# Substitutions in a minibinder against a phage tail collar protein

The starting design is a 76-residue minibinder that rests a strand and a helix against its target, a phage tail collar domain-containing protein from the Terrabacteria group. All structures and binding outcomes here are computed, and none is measured.

Target sequence: MDCFIGQIELFPYNFVPQDWIACEGQLLQINANQALYSLLGARYGGNGSTTFGIPNLRGAEPVPGMIYCMALVGLYPMRS

Starting design: SEIEIGEVVYDEDTGEYVAEIKDDDGNVISYLTIPEGLDLKEVLKPVVSALSGYEVESVEQVSENEAEVALIDLNS

In silico complex, binder last:
Amino acid sequence: MDCFIGQIELFPYNFVPQDWIACEGQLLQINANQALYSLLGARYGGNGSTTFGIPNLRGAEPVPGMIYCMALVGLYPMRS
Amino acid sequence: SEIEIGEVVYDEDTGEYVAEIKDDDGNVISYLTIPEGLDLKEVLKPVVSALSGYEVESVEQVSENEAEVALIDLNS
Repeated sequence: MDCFIGQIELFPYNFVPQDWIACEGQLLQINANQALYSLLGARYGGNGSTTFGIPNLRGAEPVPGMIYCMALVGLYPMRS
Repeated sequence: SEIEIGEVVYDEDTGEYVAEIKDDDGNVISYLTIPEGLDLKEVLKPVVSALSGYEVESVEQVSENEAEVALIDLNS
């Protein structure tokens, strides 16, 4: 099943799938995540030159034991 | 650079609600998926607030497959 890069989806907190990362406000390297950076920019942190941040969604989960995760690979959203 | 929330639409193929997250030029920068069976309002309020920096004022289901999200700018 295909997903979009940067897509946010709810998973069990201790079962983060391969190619996803928990949305906990981490910094990522731009060189390793160029497509994701082109979508998010430095909106959620980072220096915008070597690092950028992802959203921190801890505490926003609707169900205990779940955590939001963001897809690191996938289809690129349509842009014109 | 602010973000905007598009309409929230139910995807029958996946059984999930999908919200488009857009930049202020209207470009999609992310998708938020929400499993069927959860209270859409309870899910969207904290998540959209965290993503946008705005408070969600309301979520209204306008049809079986569609909901609207109203935002309040809390720049204070």

The binder's third strand pairs with a target strand: S30 hydrogen-bonds to the backbone of target G6, and Y31 and T33 to that of target I8. The binder's helix, through V43, P46, V47 and L51, covers a mostly nonpolar patch that includes target P55, L57, A60, P62 and Y68.

## P46→W and L51→M

Binder P46 rests on target A60, and L51 on target I8, P55 and L57. Is this variant predicted to improve on the starting design?

No, it is a step backward. W46 still meets only A60, while M51 trades packing against target L57 for Y44. The tryptophan may add bulk for no return, though either substitution could be responsible.

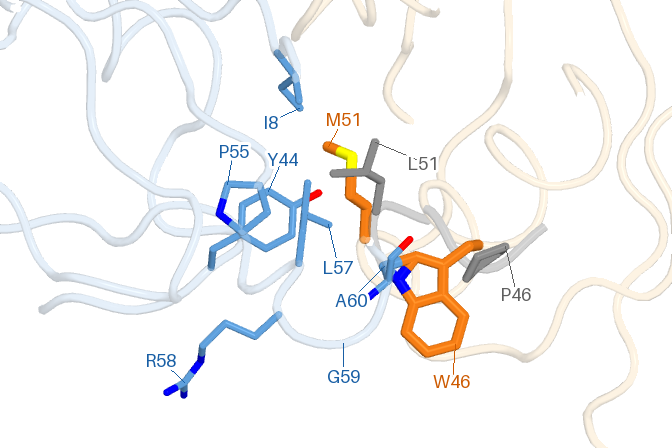
L51→M and P46→W near target Y44, L57 and A60, with old side chains gray, new ones orange and target residues blue. Throughout, dashed lines are the polar contacts of just the one model drawn; the text counts only contacts that most of the models share.

## D23→I and L32→I

Binder loop residue D23 grazes target R43 and R79, while strand residue L32 lies against target I8 and Y68. How does this pair affect the modelled bound state?

It is destabilised. I23 meets R43, but I32 loses Y68 and only brushes I8. Branching near the backbone may cost reach, and removing a negative charge near two arginines may also hurt.

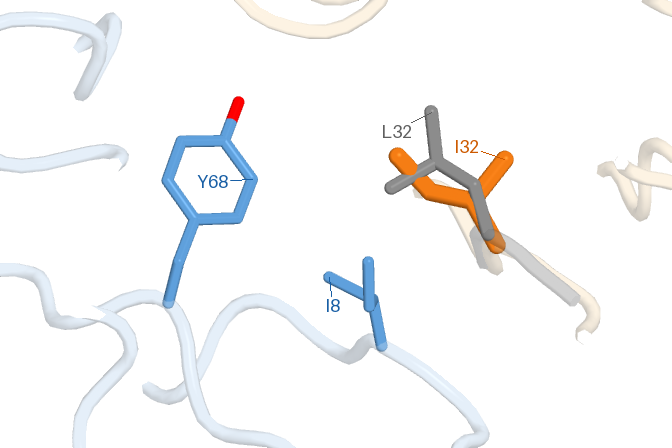
L32→I beside target I8 and Y68.

## I29→T and L32→F

In the binder's pairing strand, I29 skims target L39 and R43, and L32 contacts target I8 and Y68. Do these substitutions tend to improve or spoil predicted binding?

They tend to spoil it. F32 keeps both partners, and T29 skims only L39. Such similar contacts leave the setback largely unexplained.

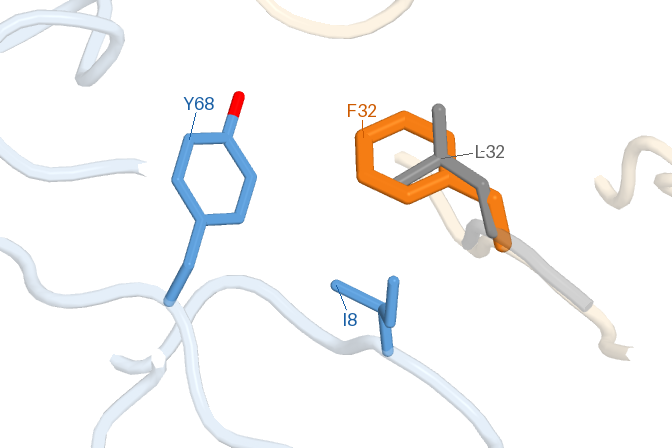
L32→F beside target I8 and Y68.

## V43→D and P46→F

On the binder's helix, V43 touches target P62 and P46 touches target A60. Is this variant expected to be an improvement?

No, it is a large step backward, and the prediction finds no reliable placement for the binder. Burying a charge against proline is a plausible cause, although the bulky phenylalanine may contribute.

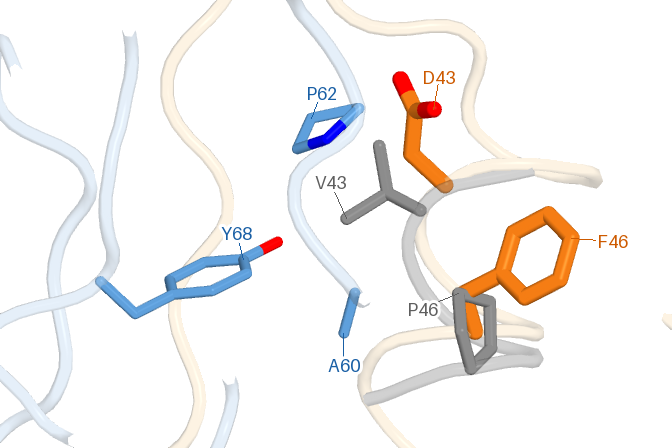
V43→D and P46→F, overlaid on the earlier design's pose, near target A60, P62 and Y68.

## L32→V and L51→H

Both binder leucines touch target I8; L32 also reaches target Y68, and L51 target P55 and L57. What happens to the computed bound state?

It is greatly destabilised, with a pose too uncertain for contacts to be read. Shortening one leucine and making the other polar probably weakens the nonpolar packing of both strand and helix.

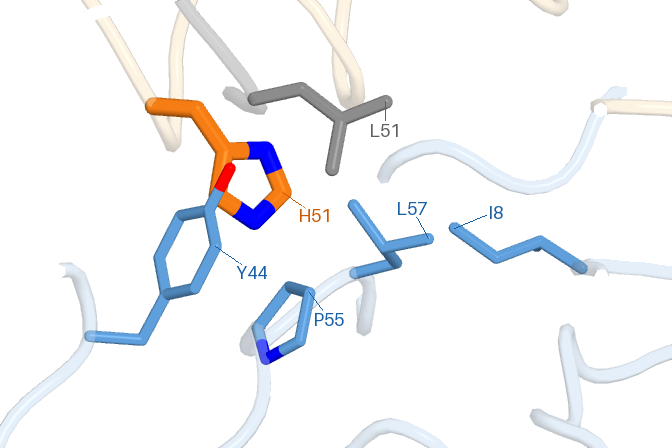
L51→H, overlaid on the earlier design's pose, near target I8, Y44, P55 and L57.

## E2→D and V28→I

In the binder's loops, E2 brushes target R43 and V28 leans on target P77. Does the pair help or harm predicted binding?

It helps, and this variant becomes the working design. Both positions keep their partners, while binder L51 loses contact with target I8. Isoleucine may cover the proline more fully, but the contacts show no clear cause.

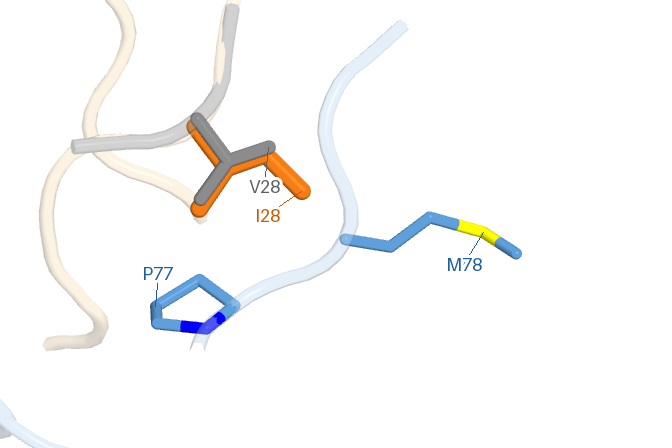
V28→I beside target P77 and M78.

## L38→F and Y54→K

Binder loop residue L38 touches target P62, while Y54, in the fourth strand, has no lasting target contact. Is this variant predicted to improve on the working design?

Yes, and both substitutions are carried forward. F38 keeps P62 and adds target L10 and V63; K54 stays off the interface. The larger ring plausibly fills out this nonpolar patch, though its effect is not separated from the lysine's.

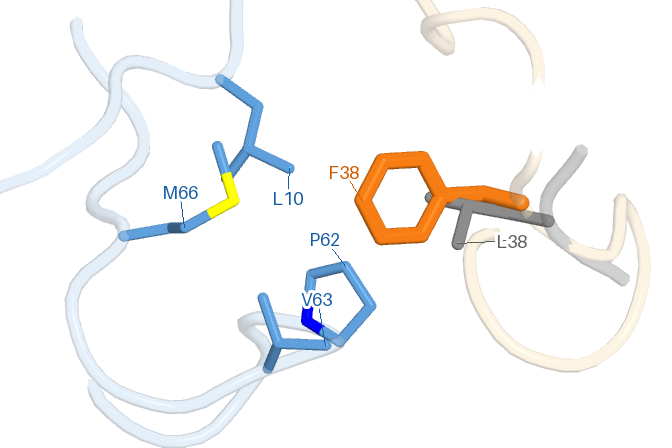
L38→F among target L10, P62, V63 and M66.

## T14→V and V43→L

Binder loop residue T14 grazes target M1, and helix residue V43 meets target P62. How does the modelled bound state respond?

It is destabilised. V14 settles against M1 and L43 keeps P62, while binder V18 loses M1. Leucine may fit the helix site less neatly, but the contacts do not settle the cause.

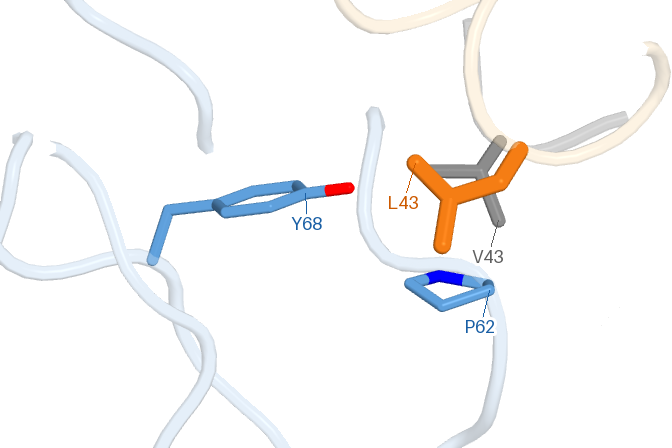
V43→L beside target P62 and Y68.

## I28→V and S30→T

Binder I28 rests on target P77, and S30 hydrogen-bonds to the backbone of target G6. Do these substitutions improve or spoil expected binding?

They spoil it. T30 keeps the hydrogen bond, but V28 leaves P77 and only skims target L39 and R79. Valine reaches P77 in the starting design, so its size alone seems an insufficient explanation; threonine's extra methyl may shift the local fit.

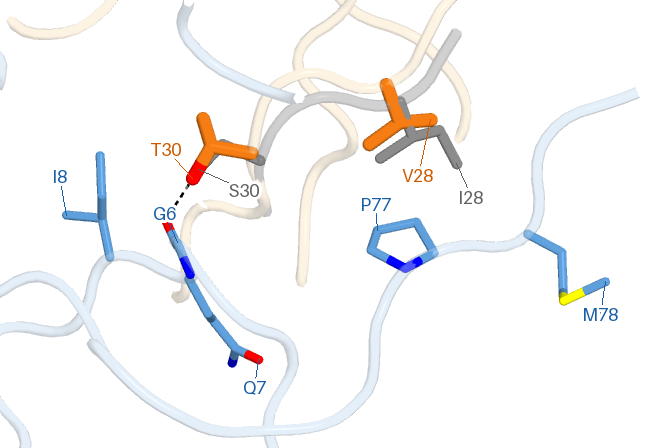
S30→T and I28→V near target G6, Q7, I8 and P77.

## E36→K

Binder E36 sits in a loop without a regular target partner. Is reversing its charge predicted to be an improvement?

No, the two are roughly equal, and the working design keeps E36. The lysine finds no partner either, which probably explains why charge matters little here.

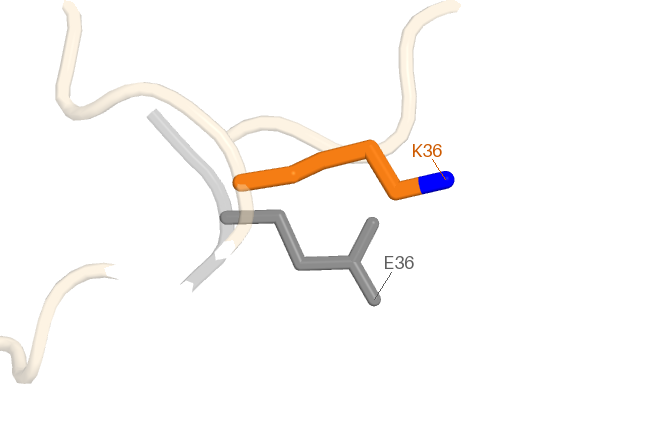
E36→K, with no target residue close enough to draw.

## Y31→D

Binder Y31 lies against target F4 and P77 while its backbone pairs with target I8. What is the impact on the computed bound state?

It is destabilised. D31 keeps the backbone bond and touches target Q7, but gives up F4 and P77, and binder L32 loses target Y68. Even a new backbone bond from binder T33 to target L10 does not compensate, suggesting that the ring's nonpolar packing matters in its own right.

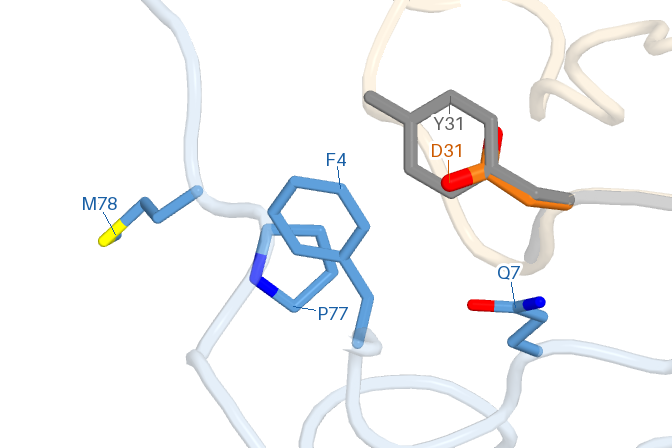
Y31→D near target F4, Q7, P77 and M78.

## L51→F

In the working design, helix residue L51 touches target P55 and L57, and its backbone hydrogen-bonds to target Y44. Does phenylalanine tend to improve or spoil predicted binding?

It tends to spoil it. F51 retains those interactions and adds packing against target I8 and Y44, so lost contacts are not the explanation. The rigid ring may crowd a site that suits leucine.

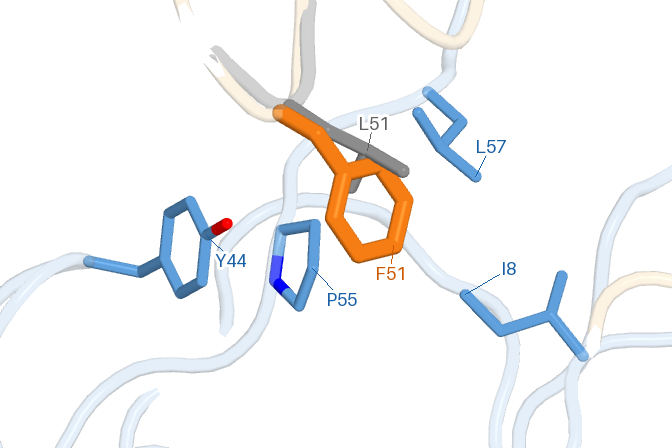
L51→F among target I8, Y44, P55 and L57.

## G53→D

Binder G53 lies in the loop after the helix and makes no sustained target contact. Is this variant predicted to improve on the working design?

Yes, it is an improvement, and D53 is kept. It has no steady target partner either, so direct contacts do not explain the gain. Replacing glycine may stiffen the loop, or the charge may act at a distance.

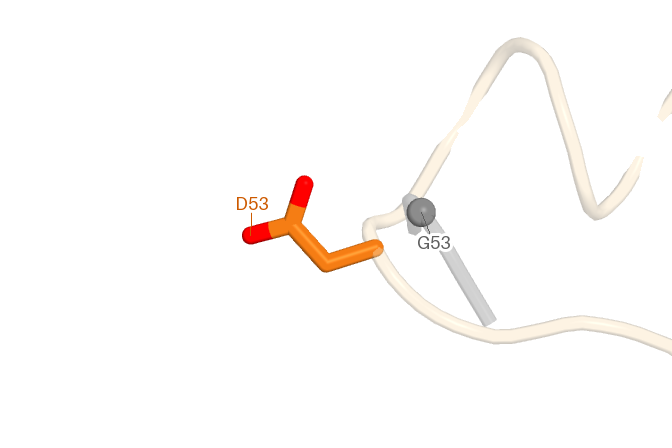
G53→D, with no target residue near enough to show.

## I21→E and P46→V

Binder I21, in the second strand, brushes target I8, and P46 sits against target A60. How does this pair affect the modelled bound state?

It is strongly destabilised. V46 keeps A60, but E21 loses I8, and binder T33 loses a hydrogen bond to target Q7. A charge at position 21 might disturb the binder's own packing, though replacing proline could also reshape the helix.

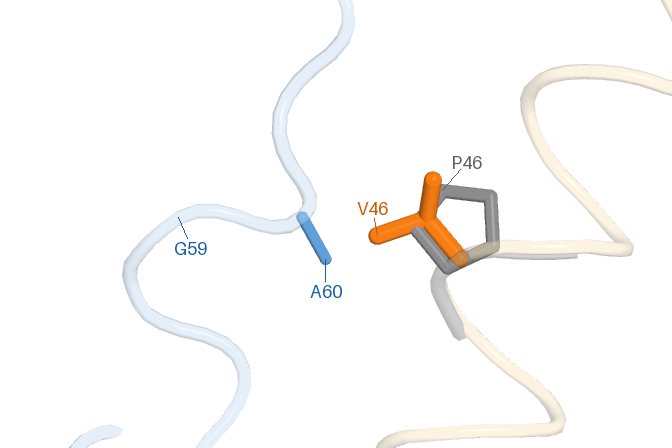
P46→V beside target G59 and A60.

## I21→F and L32→F

Binder I21 lightly touches target I8, while L32 lies against target I8 and Y68. Do two phenylalanines help or harm expected binding?

They harm it. F32 keeps its partners, but F21 has no steady target contact. Binder I29 also loses target L39, and T33 its hydrogen bond to target Q7. Both variants containing F32 fall behind, hinting at excess bulk, although neither tests it alone.

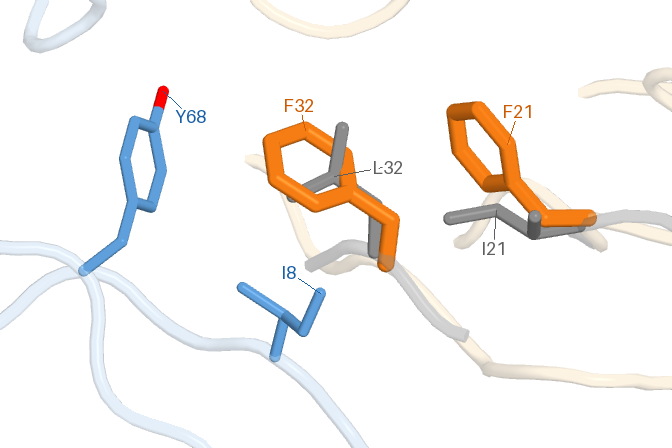
L32→F and I21→F near target I8 and Y68.

## V18→I

In the working design, second-strand residue V18 has no consistent target contact. Is isoleucine predicted to be an improvement?

No, it is roughly equal, so V18 stays. I18 also lacks a target partner, while binder Y31 picks up target Q7. One extra carbon here seems to matter little.

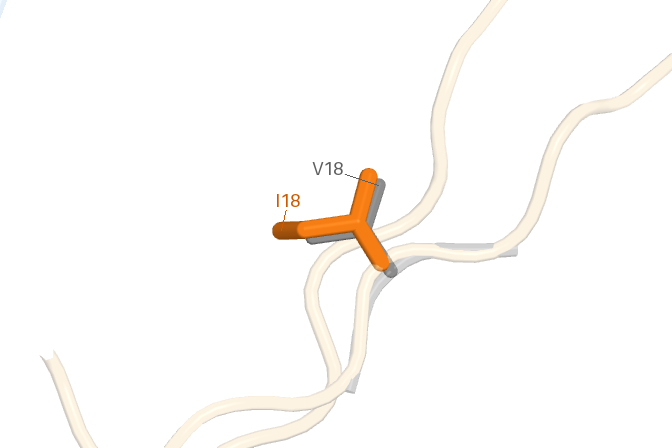
V18→I, with no target residue within drawing range.

## What this target wants from a binder

The best design overall carries E2→D, V28→I, L38→F, G53→D and Y54→K. It is predicted to bind far better than the starting design, with a confidently modelled interface.

Final design: SDIEIGEVVYDEDTGEYVAEIKDDDGNIISYLTIPEGFDLKEVLKPVVSALSDKEVESVEQVSENEAEVALIDLNS

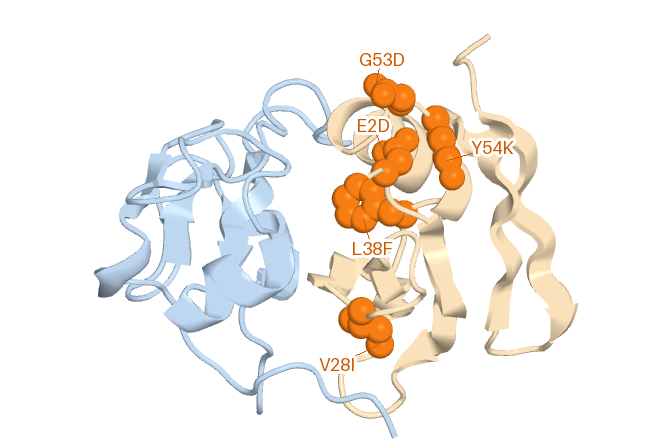
The whole final complex, with the target pale blue, the binder pale orange and side chains that differ from the start as orange spheres.

The predictions favor a binder strand, S30 to T33, hydrogen-bonded along target G6 to I8, with aromatic Y31 against target F4 and P77 and leucine at 32 spanning target I8 and Y68. On the helix they favor modest nonpolar side chains: V43, P46 and V47 against target P62, A60 and Y68 respectively, and L51 against target Y44, P55 and L57.

In the binder's loops, they favor aspartate at 53 and phenylalanine at 38, over target P62 and V63. The support for F38 is shared with K54, as that for I28 is with D2.

They disfavor aspartate at binder position 31 and phenylalanine at 51. On the weaker evidence of paired substitutions, they also argue against replacing L32 or P46, putting a polar residue at 51, or placing a negative charge at 21 or 43.